The starting design is a nanobody that sits against helices and neighbouring loops of its target, a nuclear transport factor 2 family protein from Mycobacteriaceae.

Target sequence: MSAEVNRALTLRFFDHWFSGRIDDALALVAEDFTFTVPGDPARFPLAGTYDRTGWTDMLARVGAVMPEGVSADILACVADDEQAVVVAHTFGTSRTGRRYDNDLCYVVRIADGRLASCREYLETIHANDVLAEGV

Starting nanobody: QVQLQESGGGLVQAGGSLRLSCVASGRTISDDLMVWFRQAPGKERKFVAAIIDGIPAYAESVKGRFTISRDNAKNTVHLQMNSLKPEDTAVYYCHSRDFRRREDYWGKGTQVTVSS

Co-folded model of the target and the binder:
């Protein structure tokens, strides 16, 4: 597929995701889709590689900490014929009133017109303090 | 029932042109990823062109010769094929990806034969 189509598919995925349309977001991914948060799970419990079900479960755990959700501003999306990179700012308020503000880079691989994988790079100290609290 | 019907194939001399159409019934395809694939005898089905949100994409082998377009009023996708080569000989399939229903639909195909 072309860079232009890959960029469009990637932006649709993030729009569905951060608008709460998780089933619509999952419709864009491959059967063997993986979502990876790099890191040491002993130090950052959200780190890991998740299949579609695992990703949905992880989103539910984040939602329990962030009852009004996490908002995203997409700052950039650059693609080639194999992948796309999304730069984003995410933010919200936790159930205990803590402010979450994070800068993220997502690396998305696209194959056969579907998202094959997504790697989420984020500032982990702040994410751990707010999102992994009570884990 | 969702159906895709291709038309416009045929026999043409090298250097000639054909215009393929894919008409959808049973649902509106304006939000879909629409794709043309082709399959030569004994070969795997290969990507030719796609369109999503008015944005076209092409396989390198057809770039500059083929043009994909969508007519939302007629619920139709077209493939204009110019400067045809014998290597373009294949069955051409229309494919629709319905993201909201998480379904893929295929047409039955239309034969394109390019003679030397």
């Amino acid at each position: 597929m072309s860079a232009e189509v890959n960029r469009a598919l990637t932006l649709r995925f993030f729009d569905h995701w951060f608008s709460g349309r998780i089933d619509d977001a999952l419709a864009l991914v491959a059967e063997d889709f993986t979502f990876t948060v790099p890191g040491d799970p002993a130090r950052f419990p959200l780190a890991g590689t998740y299949d579609r079900t695992g990703w949905t479960d992880m989103l539910a755990r984040v939602g329990a900490v962030m009852p009004e959700g996490v908002s995203a501003d997409i700052l950039a999306c650059v693609a080639d014929d194999e992948q796309a990179v999304v730069v984003a700012h995410t933010f919200g308020t936790s159930r205990t009133g803590r402010r979450y503000d994070n800068d993220l880079c997502y690396v998305v691989r696209i194959a056969d017109g579907r998202l094959a994988s997504c790697r989420e790079y984020l500032e982990t100290i702040h994410a751990n303090d707010v999102l992994a609290e009570g884990v | 029932q969702v159906q895709l019907q291709e038309s416009g194939g045929g026999l043409v001399q090298a250097g000639g042109s054909l215009r393929l159409s894919c008409v959808a019934s049973g649902r509106t395809i304006s939000d879909d990823l629409m794709v043309w694939f082709r399959q030569a005898p004994g070969k795997e089905r290969k990507f030719v062109a796609a369109i999503i949100d008015g944005i076209p994409a092409y396989a390198e082998s057809v770039k500059g010769r083929f043009t994909i377009s969508r007519d939302n009023a007629k619920n139709t996708v077209h493939l204009q094929m110019n400067s045809l080569k014998p290597e373009d000989t294949a069955v051409y399939y229309c494919h629709s990806r319905d993201f909201r229903r998480r379904e893929d639909y295929w047409g039955k195909g239309t034969q394109v034969t390019v003679s030397s």

Residues are numbered sequentially along each chain, not by an antibody scheme. In CDR1, the binder's D31 makes a backbone hydrogen bond with target R12, and L33 rests on target V5. In CDR2, I52 and D53 meet target R12 and A57 meets V5, while framework F47 covers target M1. In CDR3, F99 lies against target L9 and L28, and R97 reaches target D112, G113 and R114.

The structures and binding effects here are computed, and however believable, none has been measured. Each mutant is compared with the parent, the best design up to that point.

## Mutant 1

Binder D53 forms a salt bridge with target R12. What happens with D53→W?

Result: The mutant comes out ahead in the prediction and becomes the parent. W53 spreads across target A8, L9, R12 and L28, while binder D31 and I52 let go of R12. Covering this largely nonpolar patch with a broad ring is probably worth more than an exposed charge pair.

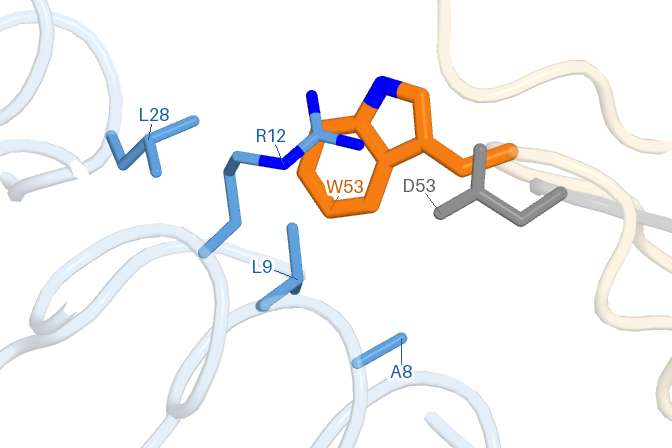
D53→W beside target A8, L9, R12 and L28, with the old side chain gray, the new one orange and target residues blue. Dashes in these pictures mark polar contacts in a single prediction; the text follows the consensus of the predictions, so the two can differ.

## Mutant 2

In CDR3, F99 contacts target L9, A27, L28 and R114, and R100 pairs with target D24. R102 pairs with target E31 and hydrogen-bonds to the backbone of L26 and V29. How do F99→I, R100→S and R102→N fare together?

Result: They come out far behind in the prediction, with no dependable placement on the target. An aromatic ring and the loop's salt bridges disappear at once, so no single loss can be blamed.

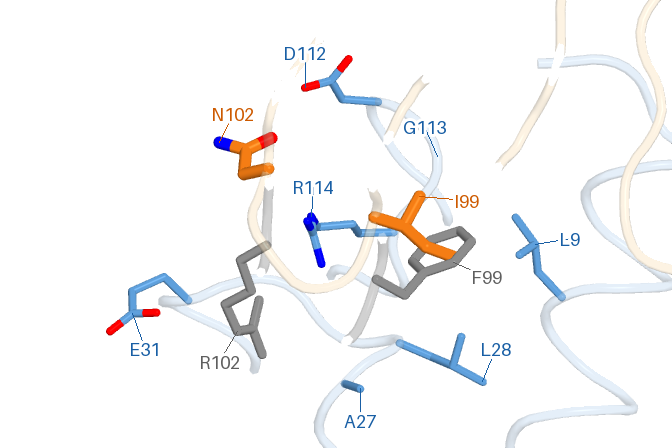
R102→N and F99→I near target L9, A27, L28, E31 and R114.

## Mutant 3

Binder I52 grazes target A8 and L9, W53 covers the helical patch, and R97 hydrogen-bonds to the backbone of target D112. What follows from I52→P, W53→D and R97→D?

Result: The prediction puts this mutant far behind, and its position is uncertain. Losing the tryptophan plausibly hurts, but proline may also distort CDR2, and D97 could repel target D112.

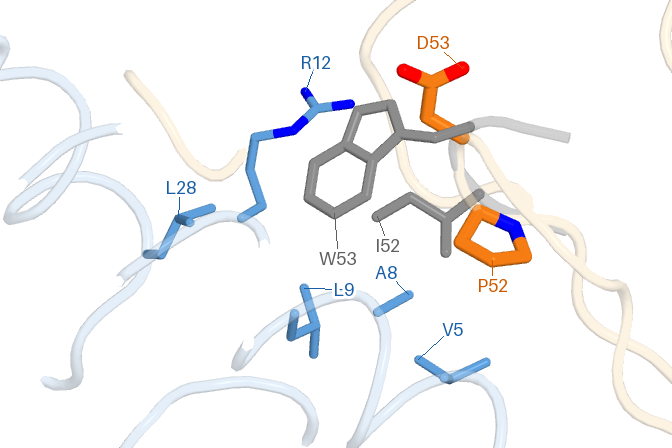
W53→D and I52→P laid onto the parent's pose, near target V5, A8, L9, R12 and L28.

## Mutant 4

Binder I55 brushes target E4 and A8, W53 lies on the helical patch, and R97 bonds to target D112. What about W53→D, I55→T and R97→V?

Result: This combination comes out behind in the prediction. D53 regains its salt bridge to target R12, and binder D31 and I52 return to that arginine. T55 rests on target E4, while V97 only skims G113 and R114. The restored contacts apparently fail to replace the tryptophan, though the other changes may contribute.

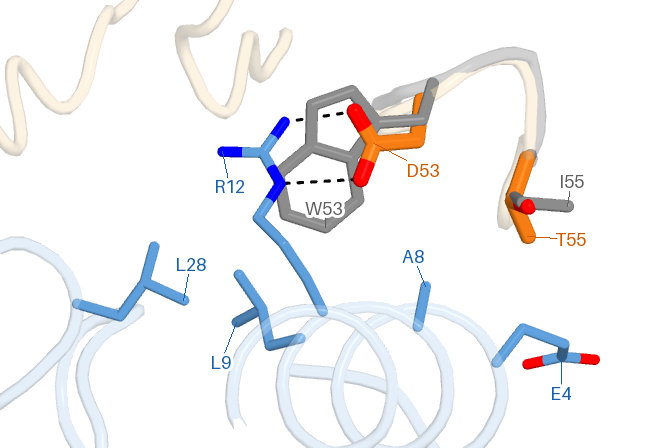
W53→D and I55→T with target E4, A8, L9, R12 and L28.

## Mutant 5

Binder F99 sits among target L9, A27, L28 and R114. What does adding a hydroxyl, F99→Y, do?

Result: Tyrosine comes out ahead in the prediction and is carried forward. It keeps the ring's contacts and adds a hydrogen bond to the backbone of target G113. The likely gain is a polar anchor at the edge of a nonpolar site.

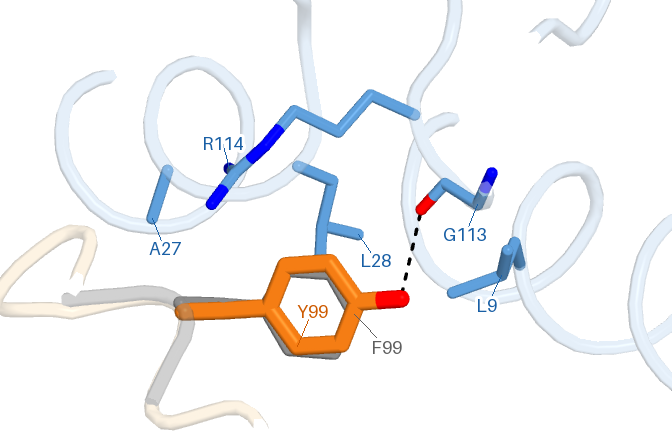
F99→Y among target L9, A27, L28, G113 and R114.

## Mutant 6

Binder R97 now makes a salt bridge and a backbone hydrogen bond with target D112, close to the like charge of target R114. How does R97→Y compare?

Result: It falls far behind in the prediction, without a convincing bound arrangement. Tyrosine cannot keep the salt bridge, and its rigid ring may fit poorly beside this target loop.

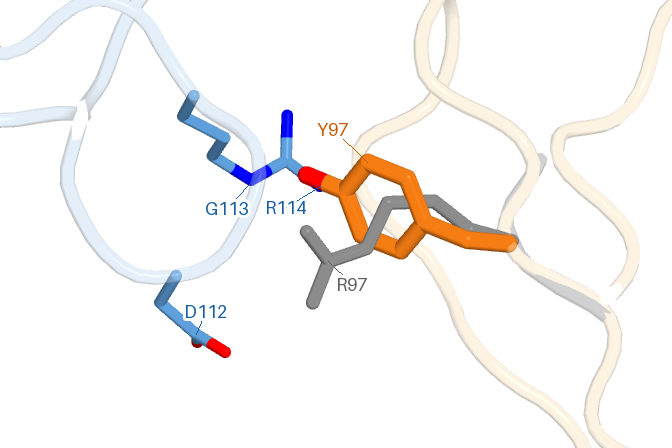
R97→Y laid onto the parent's pose, beside target D112, G113 and R114.

## Mutant 7

Binder L33 rests on target V5, A57 lightly meets target S2, E4 and V5, and R97 pairs with target D112. What comes of L33→V, A57→I and R97→F?

Result: The mutant comes out far behind in the prediction and has no reliable docking position. Another ring at 97 is a reasonable suspect, but shortening L33 or enlarging A57 could also spoil the fit.

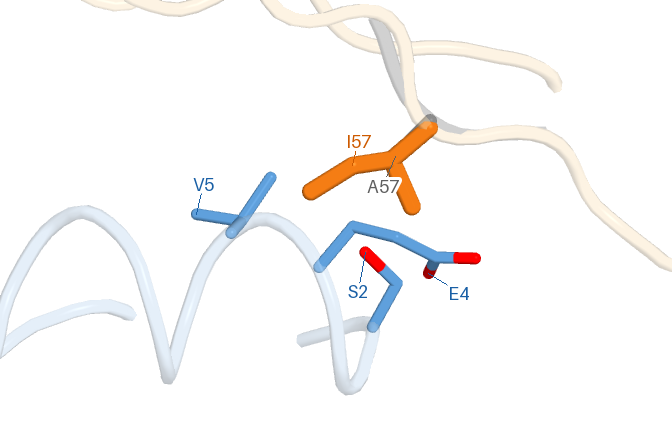
A57→I laid onto the parent's pose, near target S2, E4 and V5.

## Mutant 8

Binder R102 pairs with target E31 and bonds to the backbone of L26 and V29, though it lies near the positive target residues R52 and R114. What is the effect of R102→G?

Result: The prediction leaves it far behind the parent. G102 only grazes target R114, and binder L33 loses target V5. In this parent, the arginine's polar contacts seem to outweigh any repulsion.

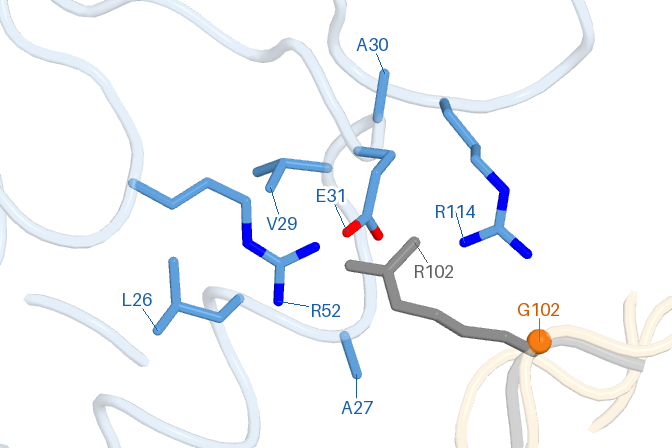
R102→G with target L26, V29, E31, R52 and R114.

## Mutant 9

Binder I52 skims target A8 and L9, R97 pairs with target D112, and R102 pairs with target E31. How do I52→L, R97→T and R102→G behave as a set?

Result: Together they come out ahead in the prediction, and all three pass to the new parent. L52 settles against target L9, while T97 and G102 merely brush target R114. Binder D104 gains a salt bridge to R114 as Y99 loses contact with it.

Removing both arginines may ease the positive charge around R114 and let D104 approach, and leucine may add a closer fit. Neither explanation is isolated, but the effect of R102→G evidently depends on the accompanying changes.

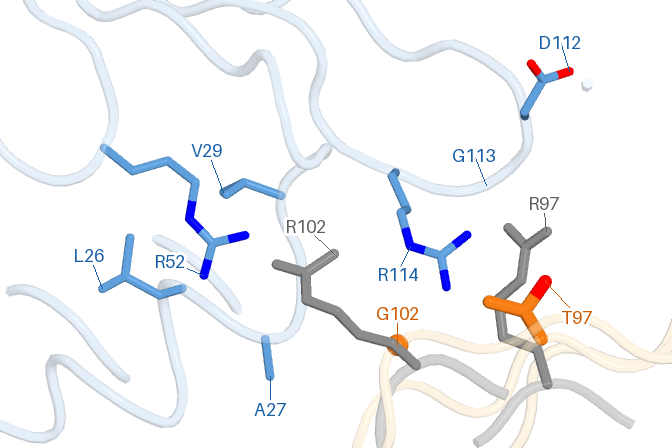
R102→G and R97→T near target L26, V29, R52, D112 and R114.

## Mutant 10

Binder G54, in CDR2, has no lasting contact with the target. Does G54→S matter?

Result: Serine comes out behind in the prediction. It makes no lasting contact either, but binder L33, F47 and W53 lose target V5, S2 and L28 respectively, while L52 gains V5 and Y99 regains R114. The effect is presumably indirect, through the loop's shape.

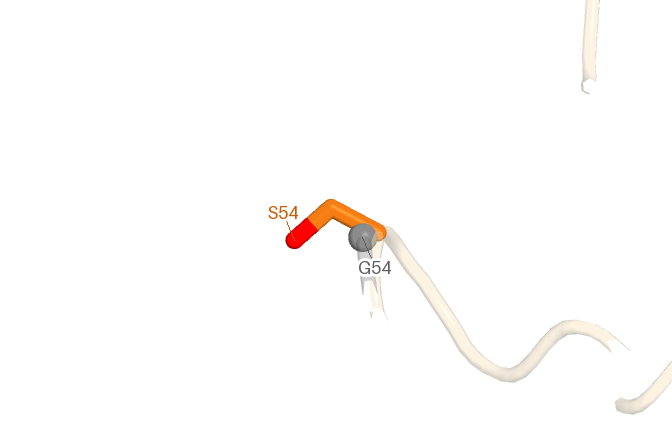
G54→S, with no target residue close enough to be drawn.

## Mutant 11

Binder W53 covers target A8, L9, R12 and L28, and P56 grazes target E4. Y99 contacts target L9 and L28 and bonds to G113. What happens with W53→F, P56→W and Y99→V?

Result: This mutant lands far behind in the prediction, its placement unresolved. Shrinking both aromatic anchors and removing the hydroxyl is a likely cause, although the bulk added at 56 could share the blame.

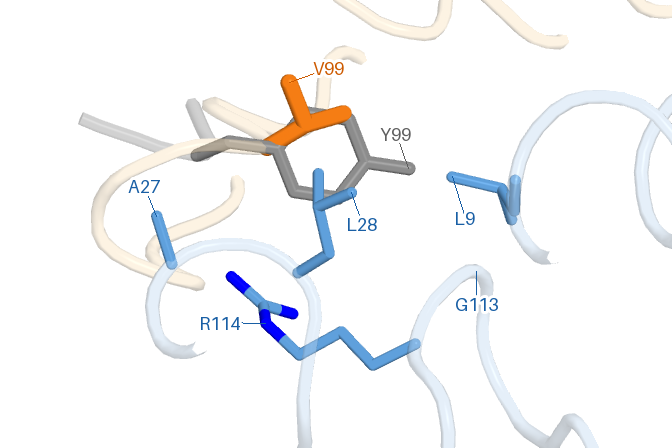
Y99→V laid onto the parent's pose, among target L9, A27, L28, G113 and R114.

## Mutant 12

Binder W53 lies on the helical patch, I55 brushes target E4 and A8, and D104 pairs with target R114. Where do W53→D, I55→V and D104→N leave the design?

Result: It comes out far behind in the prediction. D53 pairs with target R12 again and V55 fits against E4 and A8, but N104 holds no lasting contact. Binder L33, F47 and A57 also lose contacts near the start of the target chain. Giving up both the tryptophan and the R114 salt bridge probably outweighs the gains.

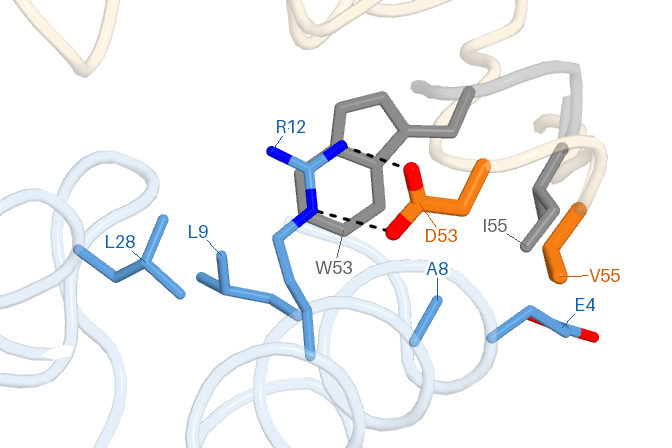
W53→D and I55→V with target E4, A8, L9, R12 and L28.

## Mutant 13

Binder V35 rests against target M1. How does V35→S fare?

Result: In the prediction, it comes out behind. S35 does not hold M1, and binder L33, F47 and A57 lose target V5, S2 and E4 respectively, although Y99 regains R114. A small polar side chain is likely a poor partner for methionine, loosening this whole edge.

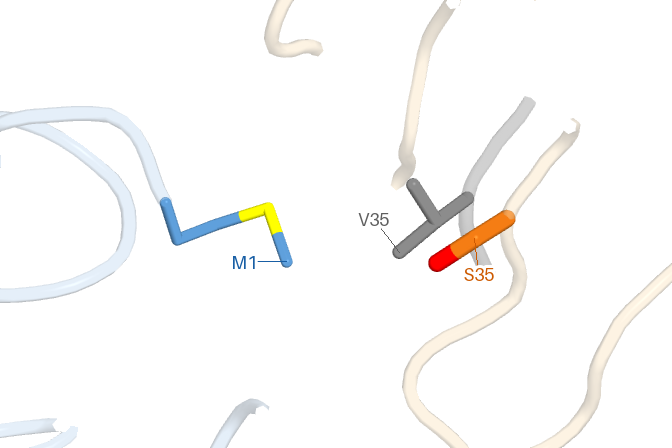
V35→S beside target M1.

## Mutant 14

Binder V35 contacts target M1, L52 contacts target L9, and Y99 spans target L9, L28 and G113. What do V35→P, L52→P and Y99→E bring?

Result: The prediction places the mutant far behind and finds no trustworthy binding arrangement. Prolines may disturb the backbone, and glutamate would put a charge against leucines, but these effects cannot be separated.

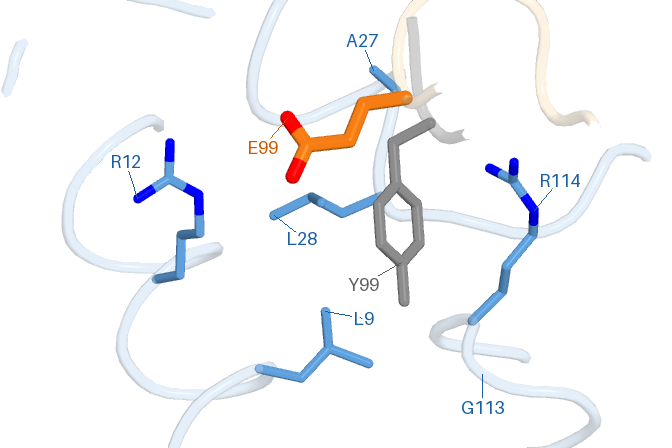
Y99→E near target L9, R12, A27, L28, G113 and R114.

## Mutant 15

Binder L33 meets target V5, L52 meets target L9, and D98 skims target R114. What about L33→P, L52→F and D98→N?

Result: The set comes out far behind in the prediction, with its position in doubt. Proline could reshape CDR1, phenylalanine could crowd the helix, and asparagine removes a negative charge near R114. Any of these might be responsible.

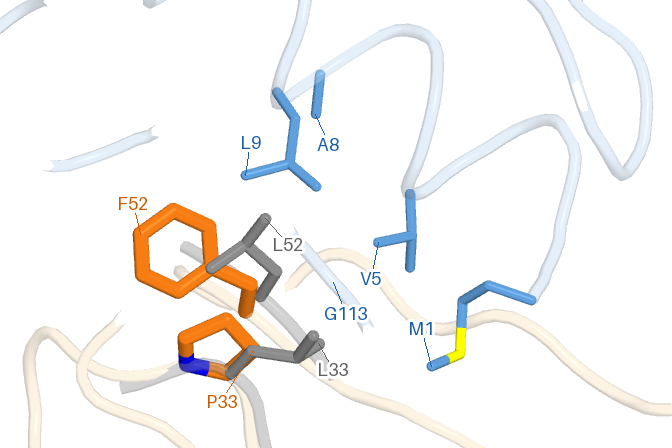
L52→F and L33→P laid onto the parent's pose, near target M1, V5, A8, L9 and G113.

## Mutant 16

Binder G54 stays clear of the target, I55 brushes target E4 and A8, and P56 grazes E4. What follows from G54→S, I55→V and P56→T?

Result: The mutant comes out ahead in the prediction, and all three changes are kept. V55 nestles against target E4 and A8, S54 stays clear, T56 still only grazes E4, and W53 loses target L28. Since G54→S alone fell behind, its neighbours probably compensate, perhaps through valine's fit or a loop freed of proline.

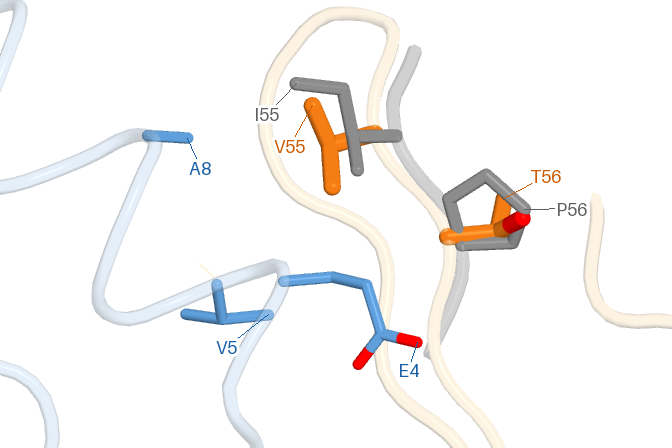
I55→V and P56→T beside target E4, V5 and A8.

## The overall best design

Mutant 16 is the best design, far ahead of the start in the prediction and with a confidently modelled interface. It carries I52→L, D53→W, G54→S, I55→V, P56→T, R97→T, F99→Y and R102→G.

Final nanobody: QVQLQESGGGLVQAGGSLRLSCVASGRTISDDLMVWFRQAPGKERKFVAAILWSVTAYAESVKGRFTISRDNAKNTVHLQMNSLKPEDTAVYYCHSTDYRRGEDYWGKGTQVTVSS

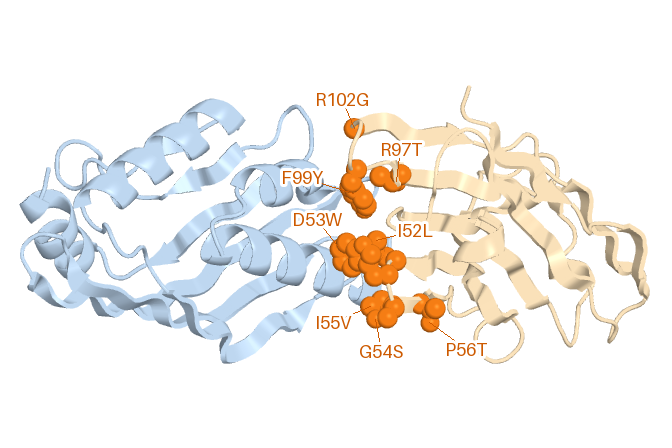
The final complex, with the target pale blue, the binder pale orange and side chains that differ from the start as orange spheres.

## What this target wants from a binder

The predictions favor two aromatic anchors on the target's helices, each supported by a single change. Tryptophan at binder 53 covers target A8, L9 and R12. Tyrosine at 99 lies against target L9 and L28 and hydrogen-bonds to the backbone of G113.

Around them, the predictions favor modest nonpolar side chains: L52 on target L9, V55 on E4 and A8, L33 on V5, A57 on E4 and V35 on M1, with framework F47 covering M1 and S2. Of these, only position 35 is tested alone.

Near target R114, small uncharged residues at binder 97 and 102 are favored as a pair, alongside L52. The salt bridge that binder D104 gains with them is not among the final design's contacts, so it may be dispensable.

The predictions argue against aspartate at 53, serine at 35, a ring at 97, and making R102→G or G54→S alone. Mutants that shrink the ring at 99 or put proline at 33, 35 or 52 also fall far behind, though always with other changes present.